Designing a nanobody against a Bradyrhizobium DUF6894 protein

The target is a DUF6894 domain-containing protein from Bradyrhizobium: MPRYYFDSRDNEKFVSDEIGVEVASLQEVKTLASTAMAELARDVLPGSVARRLAIEVRDEFGLLLSVCLRFEIEPARQIT

The starting nanobody, numbered sequentially rather than by an antibody scheme, is: EVQLLESGGGLVQAGDSLRLSCAASGRTDSIYTMGWFRQAPGKEREFVAAIKRIAGRTYYADSVKGRFTISRDNAKNTVYLQMNSLKPEDTAIYYCAASSLFLIPNVEDENNYDYWGQGTQVTVSS

Predicted starting complex, target first:
């Protein structure tokens, strides 16, 4: 099975995945990356006012796909 | 498989600091989460801290937040626990643990960890 690497970004913080996971299909890769993003967002977004997150998937040929999330709290009117 | 070796334990006074190390060897290229648990005599083993490879996320038990810091040196496959402002209630055997789960469901659940060290004693006298 091909091996895929799931690097992560949280604003300026970058963490490379030097381990990787053997995955049989591209659909499963997308599911893993999306699930990783959902879990990361659950952990870091509460208490944030703005944040940019990414899970960047690599294979042996380089960057394959990215799951990106841009988060911000946007007031509709001045609240303080 | 994966072997974990703790070091840095000892006897200290309340208010002192201590740094624990956990060196991983073997198939360390399969470890996504590393953490620390502790067990005082007559008590159940409890979660202390963990660090995930994904986004470098760190997690702490409420009893150690603000006093303990977990960190990882990816090049050495080593995890550290910096323990500051130690209290007598921190006295325990500290165990290093590791999980190969890509997405660990609950870092505080010891059942999610595949590999364990033999432990290092930390004793804090008043």

Every structure here, and every effect on binding, is computed rather than measured.

The first mutant carries R53K in the nanobody's CDR2, where arginine rests against target I19. This change is predicted to improve binding greatly. The lysine forms a salt bridge with E18 in the same target loop. Both residues are positive, so the gain probably comes from where the charge is placed. R53K enters the parent sequence, the best design so far, on which each new mutant is built and against which it is compared.

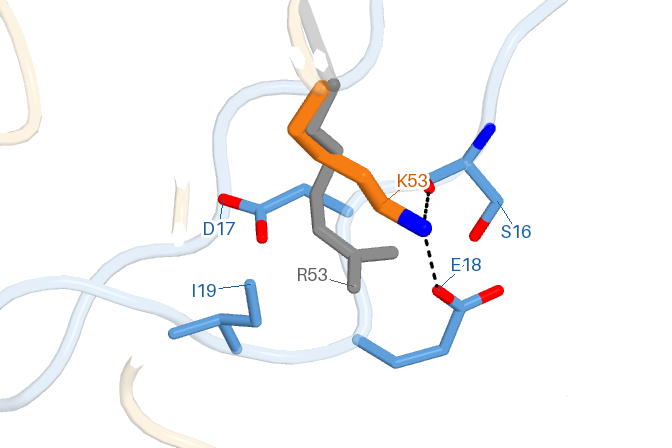
R53K beside target S16 to I19, with the old side chain gray, the new one orange and target residues blue. Here and below, any dashes link polar atoms that lie close in one sampled model; the text follows the consensus of the predictions, so the two can differ.

F102I changes a CDR3 phenylalanine that nestles among target F6, V21, L32 and A36. The mutant is expected to reduce affinity sharply. No reliable bound structure emerges, but isoleucine is likely too small and differently shaped to fill this hydrophobic patch.

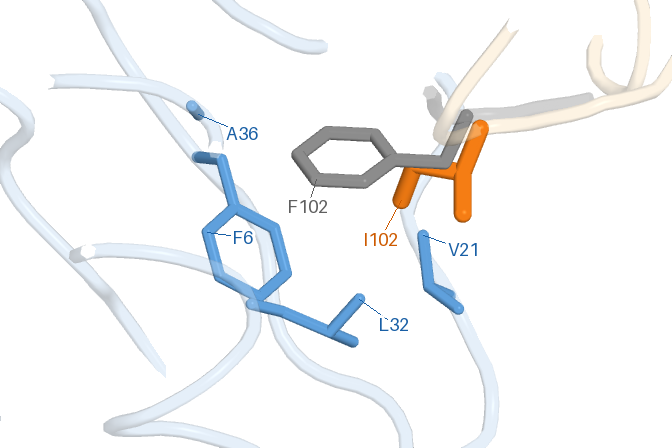
F102I laid onto the parent pose, with target F6, V21, L32 and A36.

In CDR1, I31A shortens a side chain that only grazes target I19. It is predicted to impair binding severely, and the complex cannot be modelled with confidence. So light a contact does not explain the loss; the isoleucine may help shape its own loop.

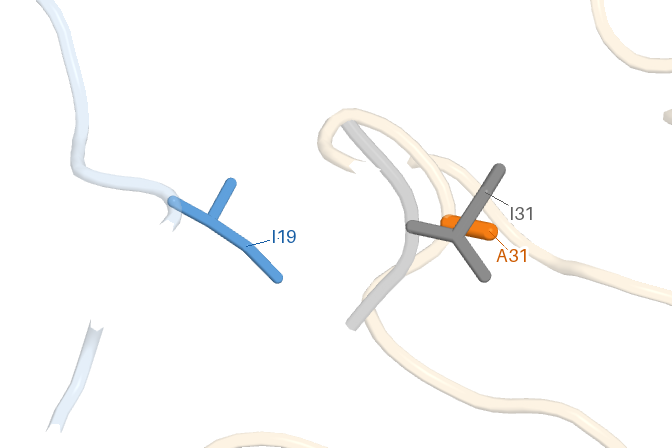
I31A laid onto the parent pose, near target I19.

R57L replaces a CDR2 arginine that lies against target L40 and V44. Affinity is expected to stay about the same, and the parent sequence keeps arginine. Leucine still touches L40, although the V44 contact goes, as does that of binder A55 with L40. This suggests that the arginine's nonpolar stem matters more than its charge.

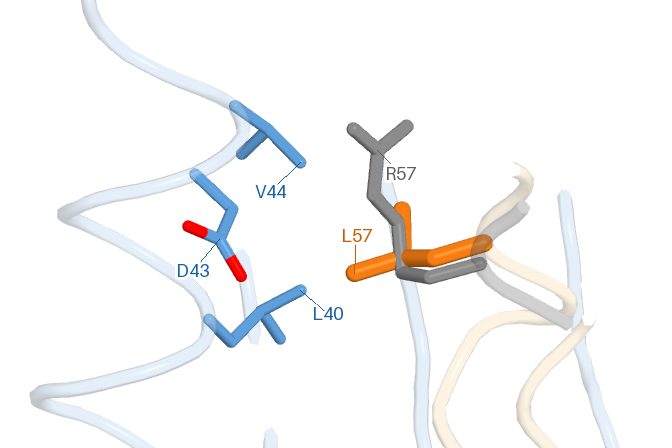
R57L with target L40, D43 and V44.

R57T puts threonine in place of the same arginine over target L40 and V44. A large drop in affinity is predicted, with no dependable pose. Threonine is short and partly polar, so it probably cannot supply the nonpolar reach that arginine and leucine share.

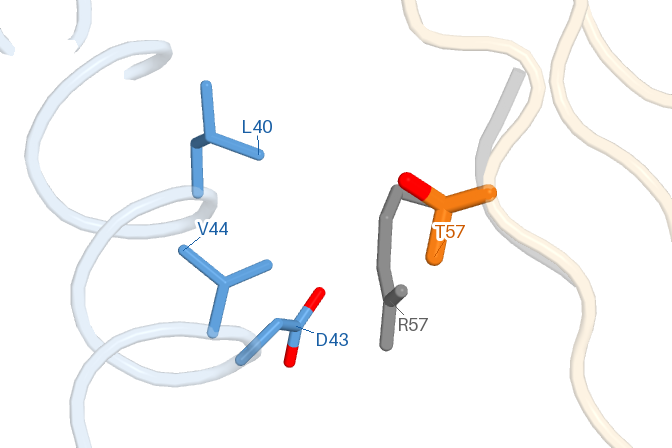
R57T overlaid on the parent pose, with target L40, D43 and V44.

Y32K changes a CDR1 tyrosine that contacts target D17, I19 and V21 and hydrogen-bonds to D17 and the G20 backbone. It is predicted to impair binding greatly, leaving the nanobody's placement uncertain. Lysine could in principle pair with D17, but presumably cannot replace a ring that offers both a broad surface and a well-placed hydroxyl.

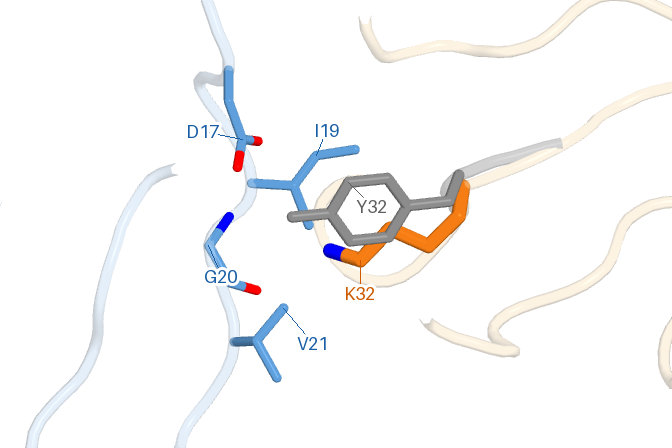
Y32K overlaid on the parent pose, with target D17, I19, G20 and V21.

Also in CDR1, D29Y replaces an aspartate that just brushes target I19. Predicted binding is essentially unchanged, and the change is not kept. Tyrosine makes the same glancing contact, so this position seems to lie at the rim of the interface.

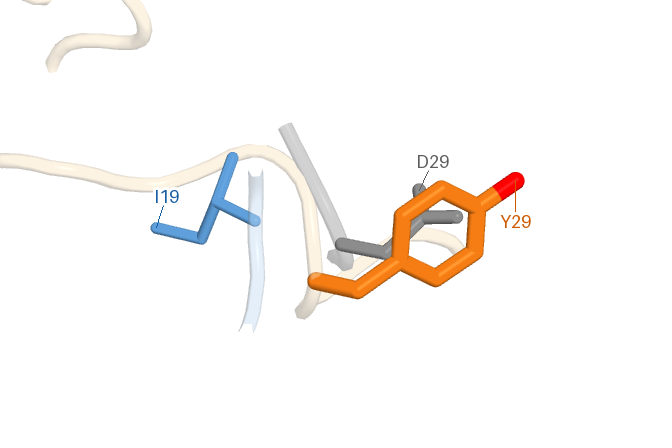
D29Y near target I19.

L103F enlarges a CDR3 leucine that sits on the target's helical residues T35 and A36. The change is expected to reduce affinity steeply. There is no trustworthy complex to inspect, but a rigid ring may be too bulky to lie against the helix.

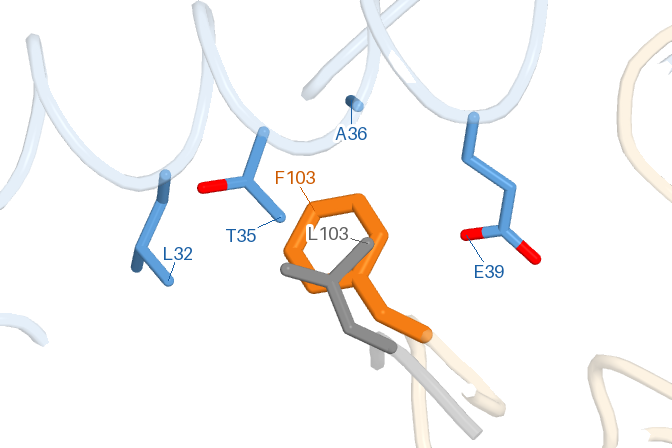
L103F with target L32, T35, A36 and E39.

I54T alters a CDR2 isoleucine in faint contact with target S8, A36 and I55. It is predicted to impair binding severely, and no clear binding mode is found. Those contacts hardly account for this, though a polar group may be costly in a sheltered spot.

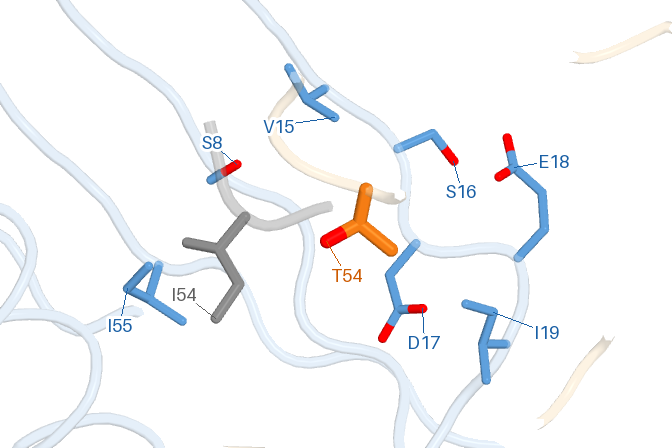
I54T laid onto the parent pose, with target S8, V15 to I19, and I55.

K53V removes the binder lysine that pairs with target E18. Affinity is expected to fall a long way. The pose is unresolved, but valine cannot form a salt bridge, which supports the idea that this pairing underlies the gain from lysine.

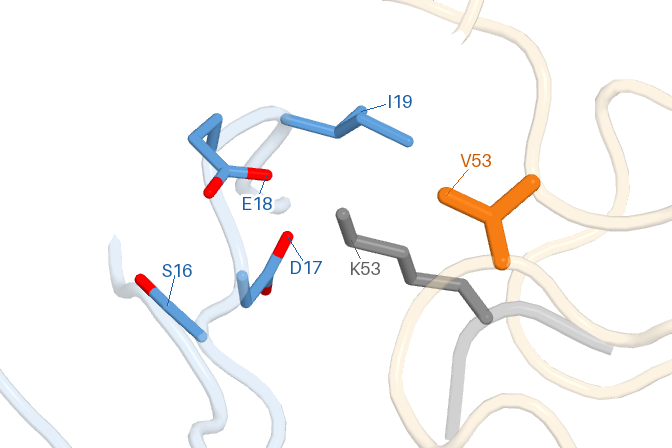
K53V laid onto the parent pose, beside target S16 to I19.

The next mutant combines R57L with L101R and N111D. Binder R57 touches target L40 and V44, while L101 and N111, both in CDR3, make no lasting target contact. The combination is predicted to improve binding, and all three changes join the parent sequence.

Here L57 covers both L40 and V44, and R101 and D111 still have no steady partner on the target. Binder L103 gains contact with target E39, binder A55 leaves target L40, and binder K52 comes near the like-charged target R42. R57L was neutral alone, so the CDR3 changes may contribute indirectly, perhaps through loop shape, but no single change can be credited.

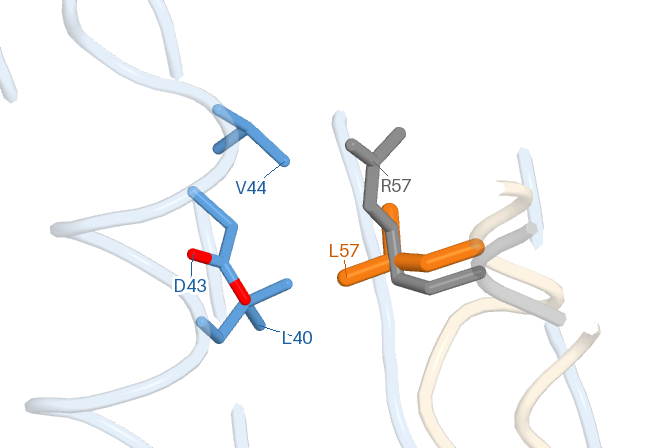
R57L in the triple mutant, with target L40, D43 and V44.

L103D puts an acid in place of the binder leucine that now touches target T35, A36 and E39. It is expected to reduce affinity greatly. The nanobody adopts a different pose, in which D103 hydrogen-bonds to target S8 and touches target V15. A carboxylate probably suits neither nonpolar A36 nor acidic E39. Together with L103F, this suggests that both size and hydrophobicity matter here.

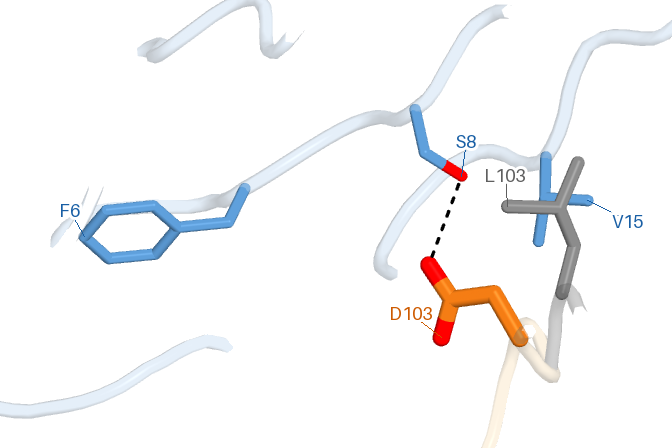
L103D with target F6, S8 and V15, the parent binder laid onto the new pose.

Y59T changes a CDR2 tyrosine that leans on target D43 and hydrogen-bonds to it. The mutant is predicted to impair binding. Threonine has no stable target contact, binder L57 trades target V44 for D43, and binder L103 loses target E39. The new hydroxyl likely sits too close to the backbone to reach the aspartate.

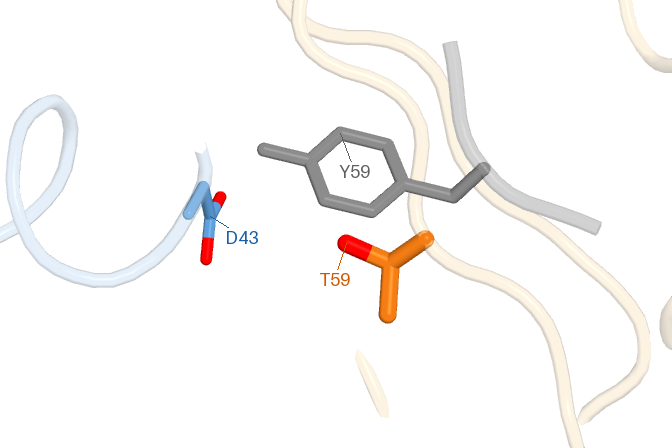
Y59T with target D43.

In CDR3, I104L rearranges a side chain that scarcely meets target E39. The change is expected to enhance affinity and is carried into the parent sequence. L104 makes a backbone hydrogen bond to E39, and binder P105 now rests against that glutamate too. Moving the side-chain branch away from the backbone may let the loop settle closer to the helix.

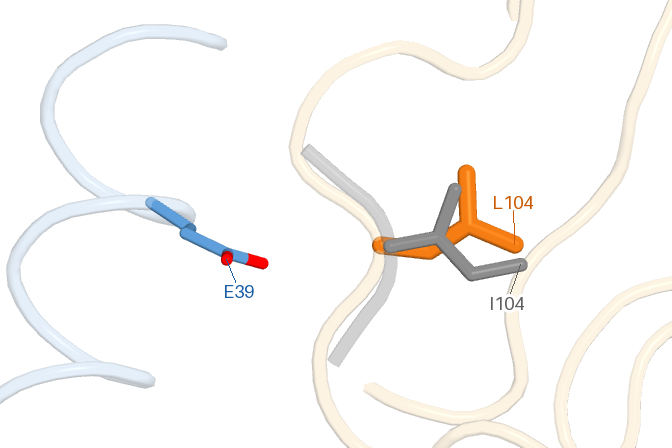
I104L with target E39.

K52S, K53S and F102L come together in one mutant. Binder K52 forms a salt bridge with target E39 near target R42, binder K53 pairs with target E18 and now touches target V15, and binder F102 fills the target patch of F6, V21, L32 and A36. The set is predicted to impair binding severely, with no credible pose. Losing the salt bridges and the ring could each contribute, and their shares cannot be separated.

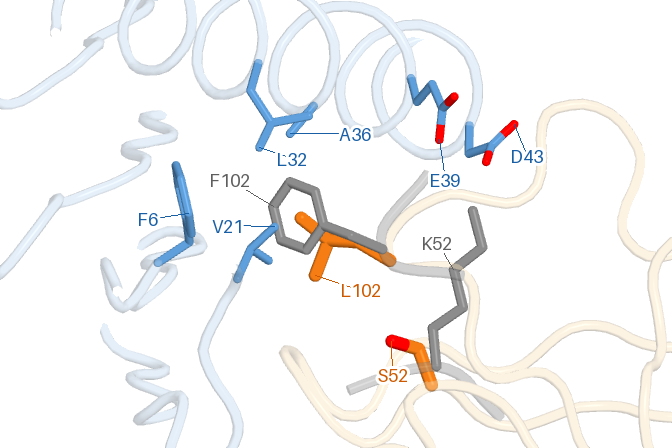
F102L and K52S overlaid on the parent pose, with target F6, V21, L32, A36, E39 and D43.

K53H substitutes histidine for the binder lysine that engages target E18 and V15. A large loss of affinity is expected. Histidine lies against target I19, as the original arginine does, with no salt bridge. Binder Y32 loses its hold on target D17 and binder A55 its backbone hydrogen bond to target K13, although binder D29 gains one to target R3. Shorter and mostly uncharged, histidine seems unable to anchor the nanobody at E18.

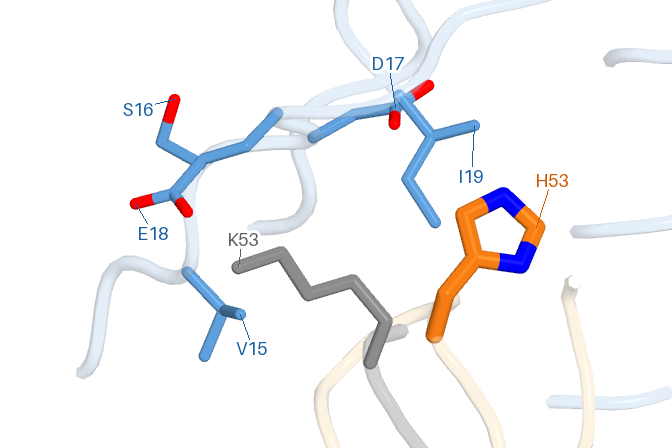
K53H beside target V15 to I19.

Y59S puts serine in place of the binder tyrosine bonded to target D43. It is predicted to impair binding. Serine makes no persistent contact, and binder L57 shifts from target L40 and V44 to D43, while binder A55 regains L40. As with threonine, a hydroxyl apparently needs the ring's reach to be useful here.

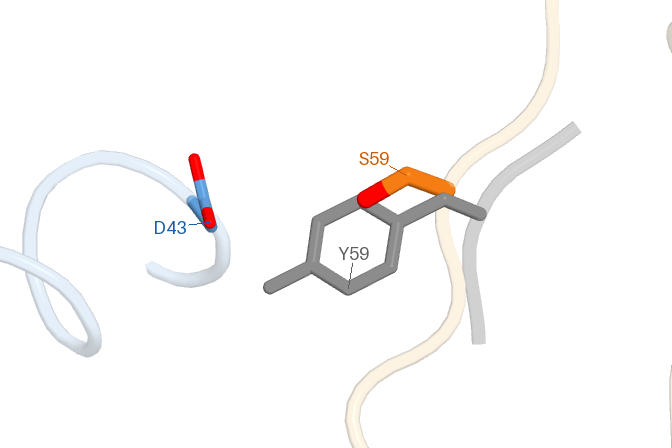
Y59S with target D43.

The best design carries R53K, R57L, L101R, I104L and N111D. It is predicted to bind far better than the starting nanobody, and its interface is modelled with confidence.

Its sequence is: EVQLLESGGGLVQAGDSLRLSCAASGRTDSIYTMGWFRQAPGKEREFVAAIKKIAGLTYYADSVKGRFTISRDNAKNTVYLQMNSLKPEDTAIYYCAASSRFLLPNVEDEDNYDYWGQGTQVTVSS

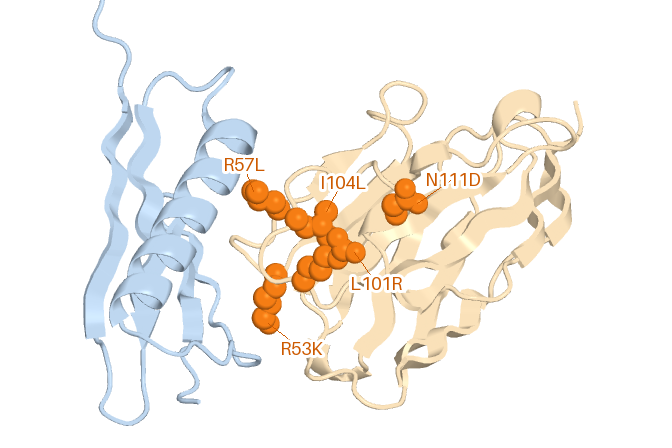
The final complex, with the target pale blue, the binder pale orange and side chains that differ from the start as orange spheres.

The predictions favor a binder that covers the target's nonpolar patches and pairs with the acids around them. The nonpolar contacts come from phenylalanine at 102 against target F6, V21, L32 and A36, leucine at 103 along the helix, and leucine or the stem of arginine at 57 over target L40 and V44. Lysines at 53 and 52 meet target E18 and E39, though only position 53 is tested alone, and tyrosines at 32 and 59 reach target D17 and D43. Leucine is favored over isoleucine at 104, and backbone hydrogen bonds link binder L104 to target E39, P105 to target R42, and A55 to target S8 and K13.

The predictions disfavor giving up the rings at binder positions 32, 59 and 102, replacing the lysine at 53, placing threonine at 57, or putting a ring or an acid at 103. They also favor keeping binder I31 and I54, which shows that a residue making little contact is not necessarily free to change.